User: The target is a bacterial DUF3127 domain-containing protein.

Target sequence: MSFEVEGKLHKIFPAENKSGSFQAREFVIEVESGQYPQMVKFQLVQDRCGLIDDYSEGDMIKVHFDLRGREWQGKYFTNLNAWRLDRPSKAEKSAAPSTAADDDGSFPTTSDERTTAASSKDMDDLPF

Starting minibinder: SEEYSIEELDEEELQIFFSYAMERYYEEEERIGGELSEEEFDRIFRAVLREFIRDVRRRRAAAQ

Computed backbone of the complex, before any changes:
Amino acid sequence: MSFEVEGKLHKIFPAENKSGSFQAREFVIEVESGQYPQMVKFQLVQDRCGLIDDYSEGDMIKVHFDLRGREWQGKYFTNLNAWRLDRPSKAEKSAAPSTAADDDGSFPTTSDERTTAASSKDMDDLPF
Amino acid sequence: SEEYSIEELDEEELQIFFSYAMERYYEEEERIGGELSEEEFDRIFRAVLREFIRDVRRRRAAAQ
Repeated sequence: MSFEVEGKLHKIFPAENKSGSFQAREFVIEVESGQYPQMVKFQLVQDRCGLIDDYSEGDMIKVHFDLRGREWQGKYFTNLNAWRLDRPSKAEKSAAPSTAADDDGSFPTTSDERTTAASSKDMDDLPF
Repeated sequence: SEEYSIEELDEEELQIFFSYAMERYYEEEERIGGELSEEEFDRIFRAVLREFIRDVRRRRAAAQ
């Protein structure tokens, strides 16, 4: 069964060869959980260590992971094995570049438009 | 010469060893398209353990 959770990327550790044939990389996200945020550590292994390269500490991310666990002599060894990272869907950065919404924007070259204002007006042009 | 004991590993090393061993188990199950037999589990376990302990011993010697 697939698992996923969203949180704020808190710490990214460097990739390390833990053994000659085994590379792993850990990262931690902060997950909101009532009164206390939870710091949850995930592991990327082998060629998946590069999945975090496009993210920075402070980013909101969605982590898709499997549970990996082993018991040995009454001790339990668990990893949250991440296999896909996405940005959360409410990151409406809809290609700000396409700016399509605002009409008029043609700002790169002629910025003397009175345009932009549309969104500003909605924002309380108030100075405080 | 073939005496690699998992008891040689401390708890942090065991965490890493089991992570590595489990990745190898899943890779092999994917390759054969089915669940591993007990003999296949044992063979992979011993192979991973041997490699891992040699790496640990080498790192400990270099840290002298």

Advisor: Every structure and change in binding here is predicted, not measured.

User: In the model, do aspartate in place of the binder's Ile16 and alanine in place of its Ser19 tighten or loosen the complex?

Advisor: They loosen the modelled complex. Ile16 originally rests against target Lys18 and Phe22, while binder Ser19 touches Phe22 and hydrogen-bonds to target Gln43. The mutant cannot be placed reliably, so its contacts are unknown.

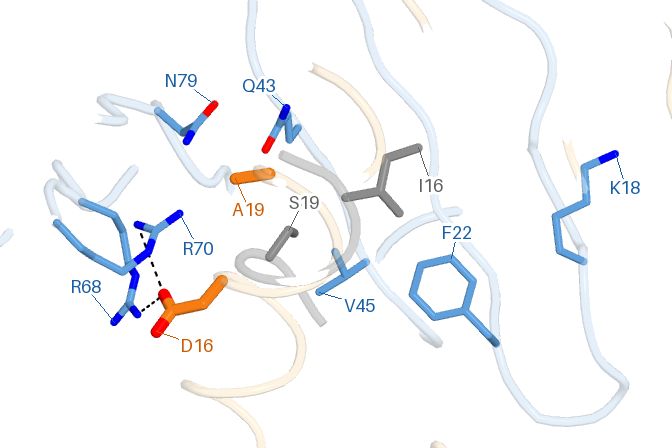
Asp16 and Ala19 near target Lys18, Phe22 and Gln43, with old side chains gray, new ones orange and target residues blue. Here and below, any dashes link polar atoms that lie close in one sampled model; the description keeps to bonds found in a majority of the models.

User: How would binding shift with only aspartate in place of Ile16?

Advisor: It would likely weaken. The binder docks differently, with Asp16 forming salt bridges to target Arg68 and Arg70. These apparently cannot make up for losing the original fit.

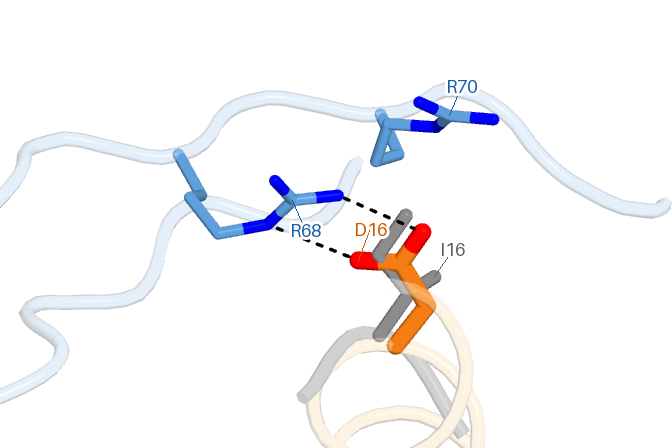
Aspartate in place of Ile16 by target Arg68 and Arg70, with the old binder overlaid on the new pose.

User: What happens to affinity with aspartate in place of Ile6?

Advisor: Predicted affinity falls. Ile6, in a binder loop, leans on target Trp72. Aspartate only grazes that ring, and binder Leu14 loses target Phe77. A short, charged group probably suits this aromatic surface poorly.

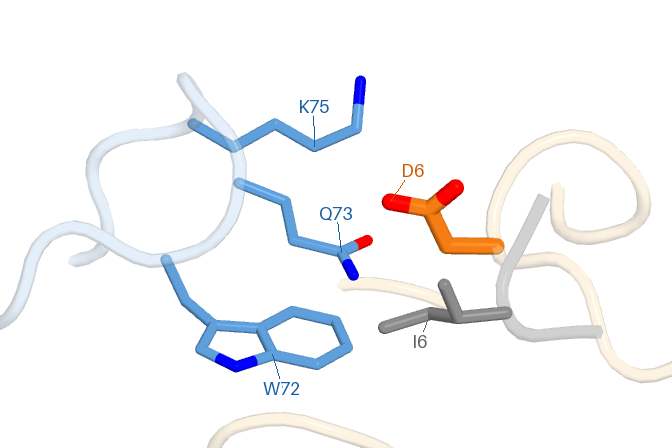
Aspartate in place of Ile6 near target Trp72, Gln73 and Lys75.

User: Does proline in place of Glu2 tighten or loosen the complex?

Advisor: It tightens the modelled complex, so this mutant becomes the template for further mutations. Neither residue at this loop position keeps in touch with the target, so contacts do not explain the gain.

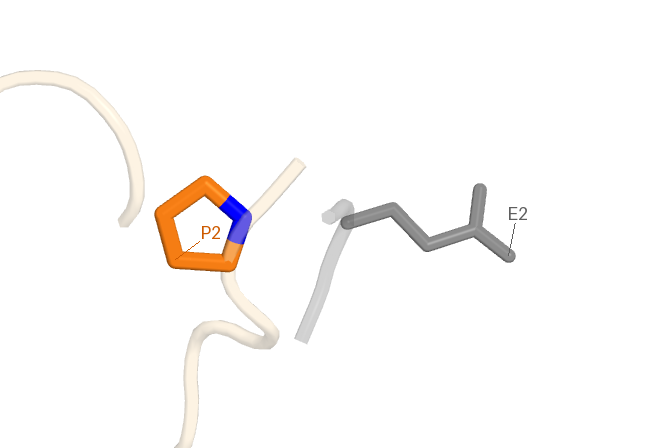
Proline in place of Glu2, with the old binder overlaid on the new pose.

User: How would binding shift with leucine in place of Ile6?

Advisor: It would probably not shift, and the template keeps Ile6. Leucine still meets target Trp72, now joined by binder Glu7 and Leu14. A similarly sized hydrophobic side chain seems to serve equally well.

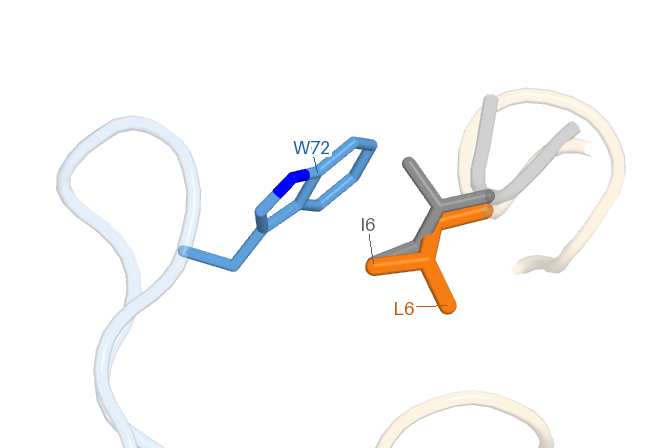
Leucine in place of Ile6 by target Trp72, with the old binder overlaid on the new pose.

User: What happens to affinity when the Pro2 template takes aspartate in place of Ile16?

Advisor: Computed affinity falls. Contact with target Lys18 again gives way to salt bridges with Arg68 and Arg70 in a different docking arrangement, suggesting that isoleucine helps position the first helix.

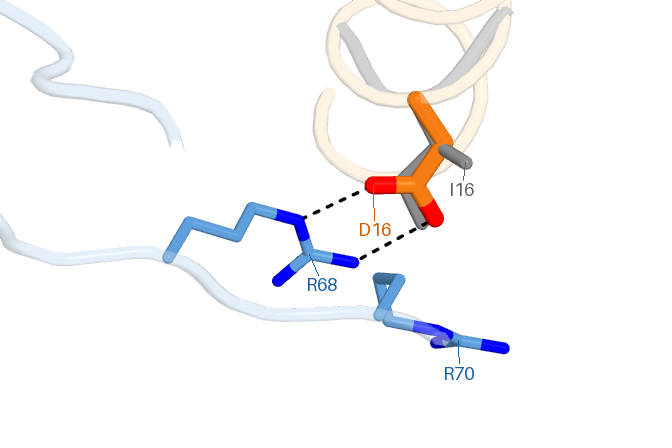
Aspartate in place of Ile16 near target Arg68 and Arg70, with the old binder superimposed on the new pose.

User: Do valine in place of Ile6 and tyrosine in place of Met22 tighten or loosen the complex?

Advisor: They loosen it in the model. Valine keeps target Trp72 and adds Gln73, while position 22 moves from target Arg70 to Arg68. Binder Tyr20 also loses target Ser19. Either mutation could be responsible.

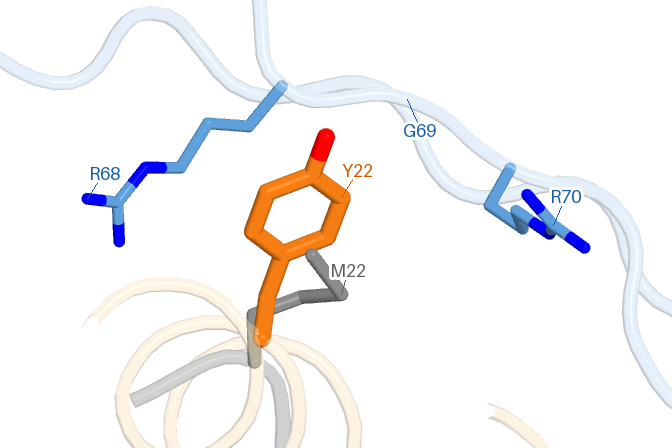
Tyrosine in place of Met22 near target Arg68, Gly69 and Arg70.

User: How would binding shift with leucine in place of Phe18 and phenylalanine in place of Tyr20?

Advisor: It would likely weaken sharply. In the template's first helix, Phe18 lies against target Arg70 and Phe77, and Tyr20 against target Ser19 and Phe22. The mutant has no dependable placement to show whether the lost ring or the lost hydroxyl matters more.

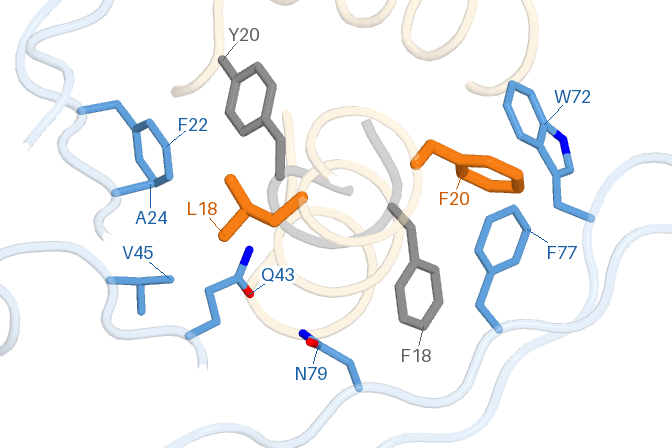
The Leu18 and Phe20 mutations with target Phe22, Trp72 and Phe77.

User: What happens to affinity with methionine in place of Phe18 and lysine in place of Arg46?

Advisor: It is predicted to fall. Methionine retains target Arg70 and Phe77, but lysine, in the second helix, gives up arginine's contact with target Trp72. That loss, or trading a flat ring for a flexible chain, may be the cost.

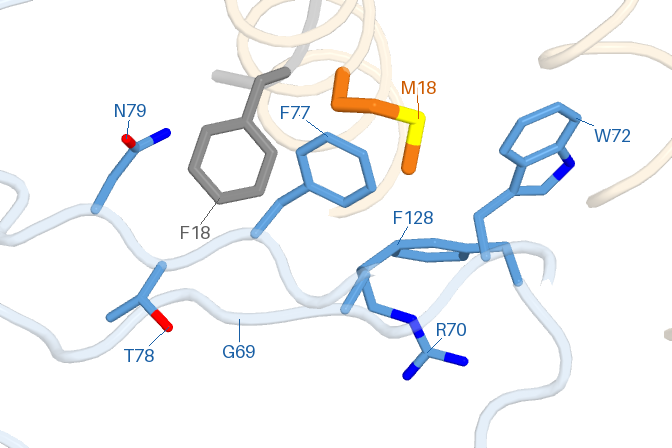
Methionine in place of Phe18 near target Arg70, Trp72 and Phe77.

User: Does leucine in place of Phe45 tighten or loosen the complex?

Advisor: It loosens the computed complex. Both side chains reach target Trp72 from the second helix, so the contact itself survives. Phenylalanine may fit the indole ring more closely.

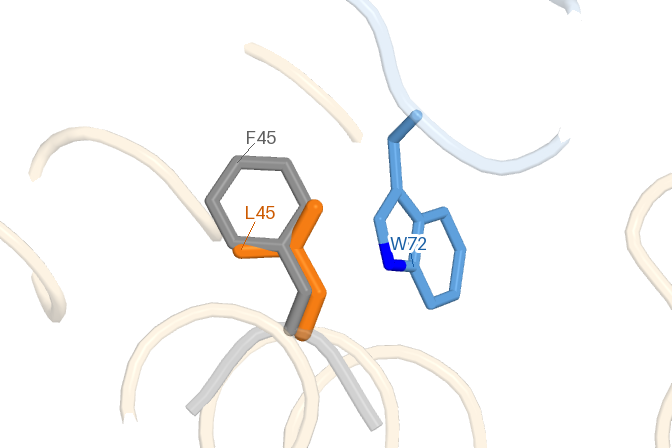
Leucine in place of Phe45 beside target Trp72.

User: How would binding shift with valine in place of Leu14 and leucine in place of Tyr20?

Advisor: It would likely weaken greatly. The binder settles differently: position 14 leaves target Lys75 and Phe77 for Phe22, while position 20 leaves target Ser19 and Phe22 for Phe77. The smaller pair may fail to anchor the original orientation.

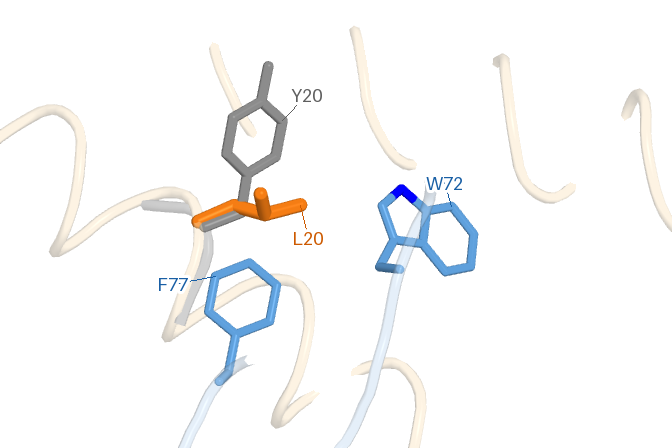
Leucine in place of Tyr20 near target Trp72 and Phe77, with the old binder overlaid on the new pose.

User: What happens to affinity with alanine in place of Phe18 and arginine in place of Tyr20?

Advisor: Predicted affinity falls steeply. Alanine keeps target Phe77 but loses Arg70, and binder Arg20 finds no lasting partner. The binder slides, gaining contacts with target Phe22 and Phe77 but losing others, including its Glu23 salt bridge to target Arg68.

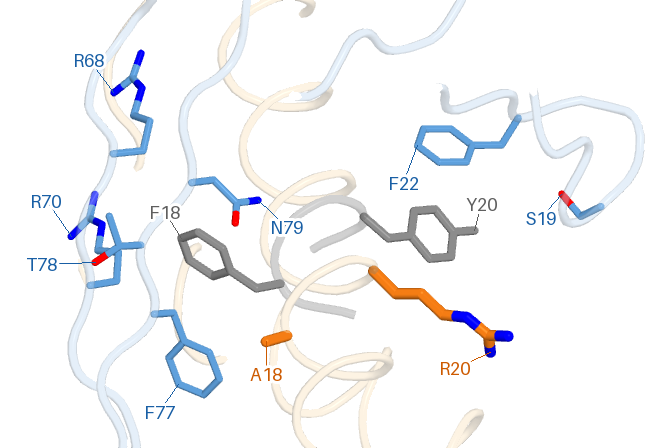
The Ala18 and Arg20 mutations with target Ser19, Phe22, Arg70 and Phe77.

User: Do aspartate in place of Glu7 and histidine in place of Phe52 tighten or loosen the complex?

Advisor: They tighten the modelled complex, and both enter the template. His52, in the second helix, still touches target Ser19 and adds a hydrogen bond to it, while binder Asp55 loses its own. Binder Phe17 also gains target Phe77. A polar ring plausibly suits the serine, though Asp7 may contribute despite having no stable target contact.

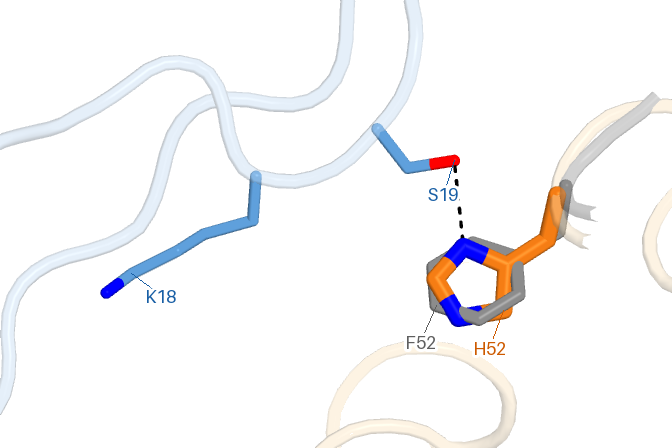
Histidine in place of Phe52 near target Lys18 and Ser19.

User: How would binding shift with isoleucine in place of Leu14 and leucine in place of Phe45?

Advisor: It would likely weaken. Position 14 lets go of target Lys75 and Phe77, and binder Phe17 also loses Phe77, although Glu23 gains target Gln46. Leu45 still meets target Trp72 but was unfavorable alone, so isoleucine's share is unclear.

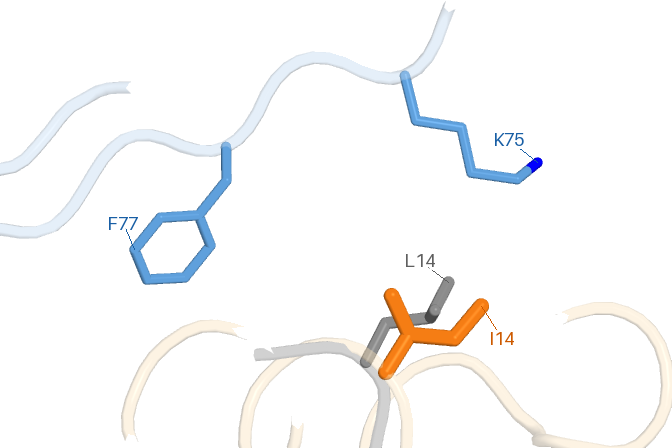
Isoleucine in place of Leu14 near target Lys75 and Phe77.

User: What happens to affinity with glutamine in place of Leu14 and tryptophan in place of Phe17?

Advisor: Predicted affinity rises, and the template takes both. Glutamine keeps target Phe77 and hydrogen-bonds to Lys75, while tryptophan sets a larger ring against target Trp72 and Phe77. Binder Met22 and Glu23 gain contacts, although target Trp72 loses binder Leu49 and a hydrogen bond with Asp42. The new bond, the broader ring or both could account for the gain.

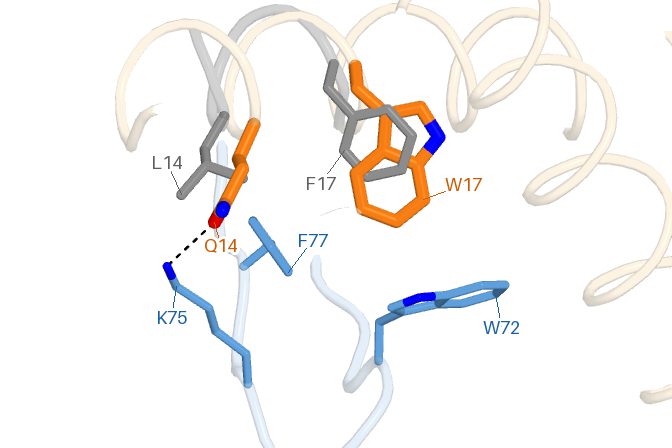
The Gln14 and Trp17 mutations with target Trp72, Lys75 and Phe77.

User: Do glutamate in place of Ile16 and glutamine in place of the binder's Ser19 tighten or loosen the complex?

Advisor: They loosen the modelled complex greatly. The glutamate forms a salt bridge with target Lys18 but sits near the target's own Glu16, which probably repels it. Glutamine keeps target Phe22 but loses serine's hydrogen bonds to Gln43 and Asn79. Binder His52 and Arg59 also lose contacts, and neither mutation can be singled out.

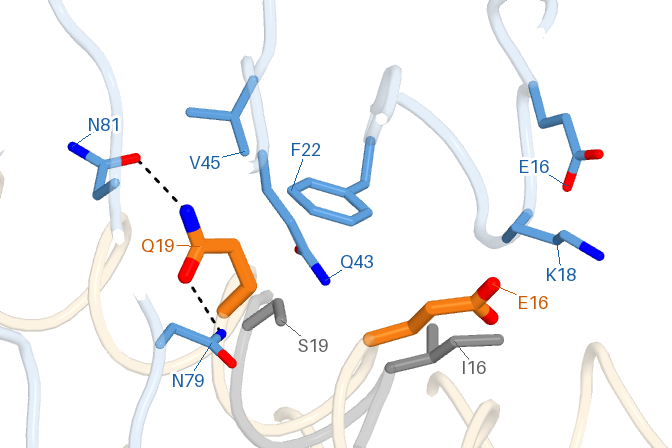
The binder's Glu16 and Gln19 mutations with target Glu16, Lys18, Phe22, Gln43 and Asn79.

User: Which design comes out best?

Advisor: The one carrying Pro2, Asp7, Gln14, Trp17 and His52. It is predicted to bind far better than the start, with a confidently modelled interface.

Its sequence: SPEYSIDELDEEEQQIWFSYAMERYYEEEERIGGELSEEEFDRIFRAVLREHIRDVRRRRAAAQ

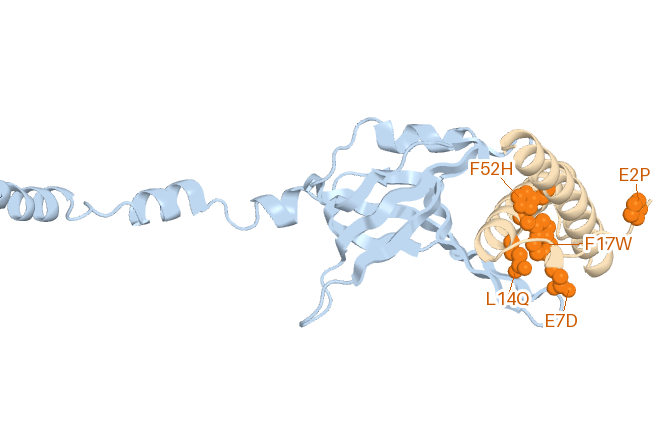
The whole final complex, with the target pale blue, the binder pale orange and mutated side chains as orange spheres.

User: What does this target want from a binder?

Advisor: The predictions favor hydrophobic and aromatic cover for target Trp72 and Phe77: isoleucine or leucine at binder position 6, with Trp17, Phe18 and Phe45. Binder Ile16 and Tyr20 similarly cover target Lys18, Ser19 and Phe22.

Around this core, they favor well-placed polar groups: Gln14 for target Lys75, a small serine at 19 for target Gln43 and Asn79, Glu23 for target Arg48 and Arg68, and His52 for target Ser19. Gln14, Trp17 and His52 are supported only by paired mutations, and Pro2 helps for no evident reason.

They disfavor aspartate at 6, acidic residues at 16 and leucine at 45. Every mutant replacing binder Phe18, Ser19 or Tyr20 also fares worse, though always with two mutations at once. Preserving the binder's orientation appears to count for more than adding salt bridges.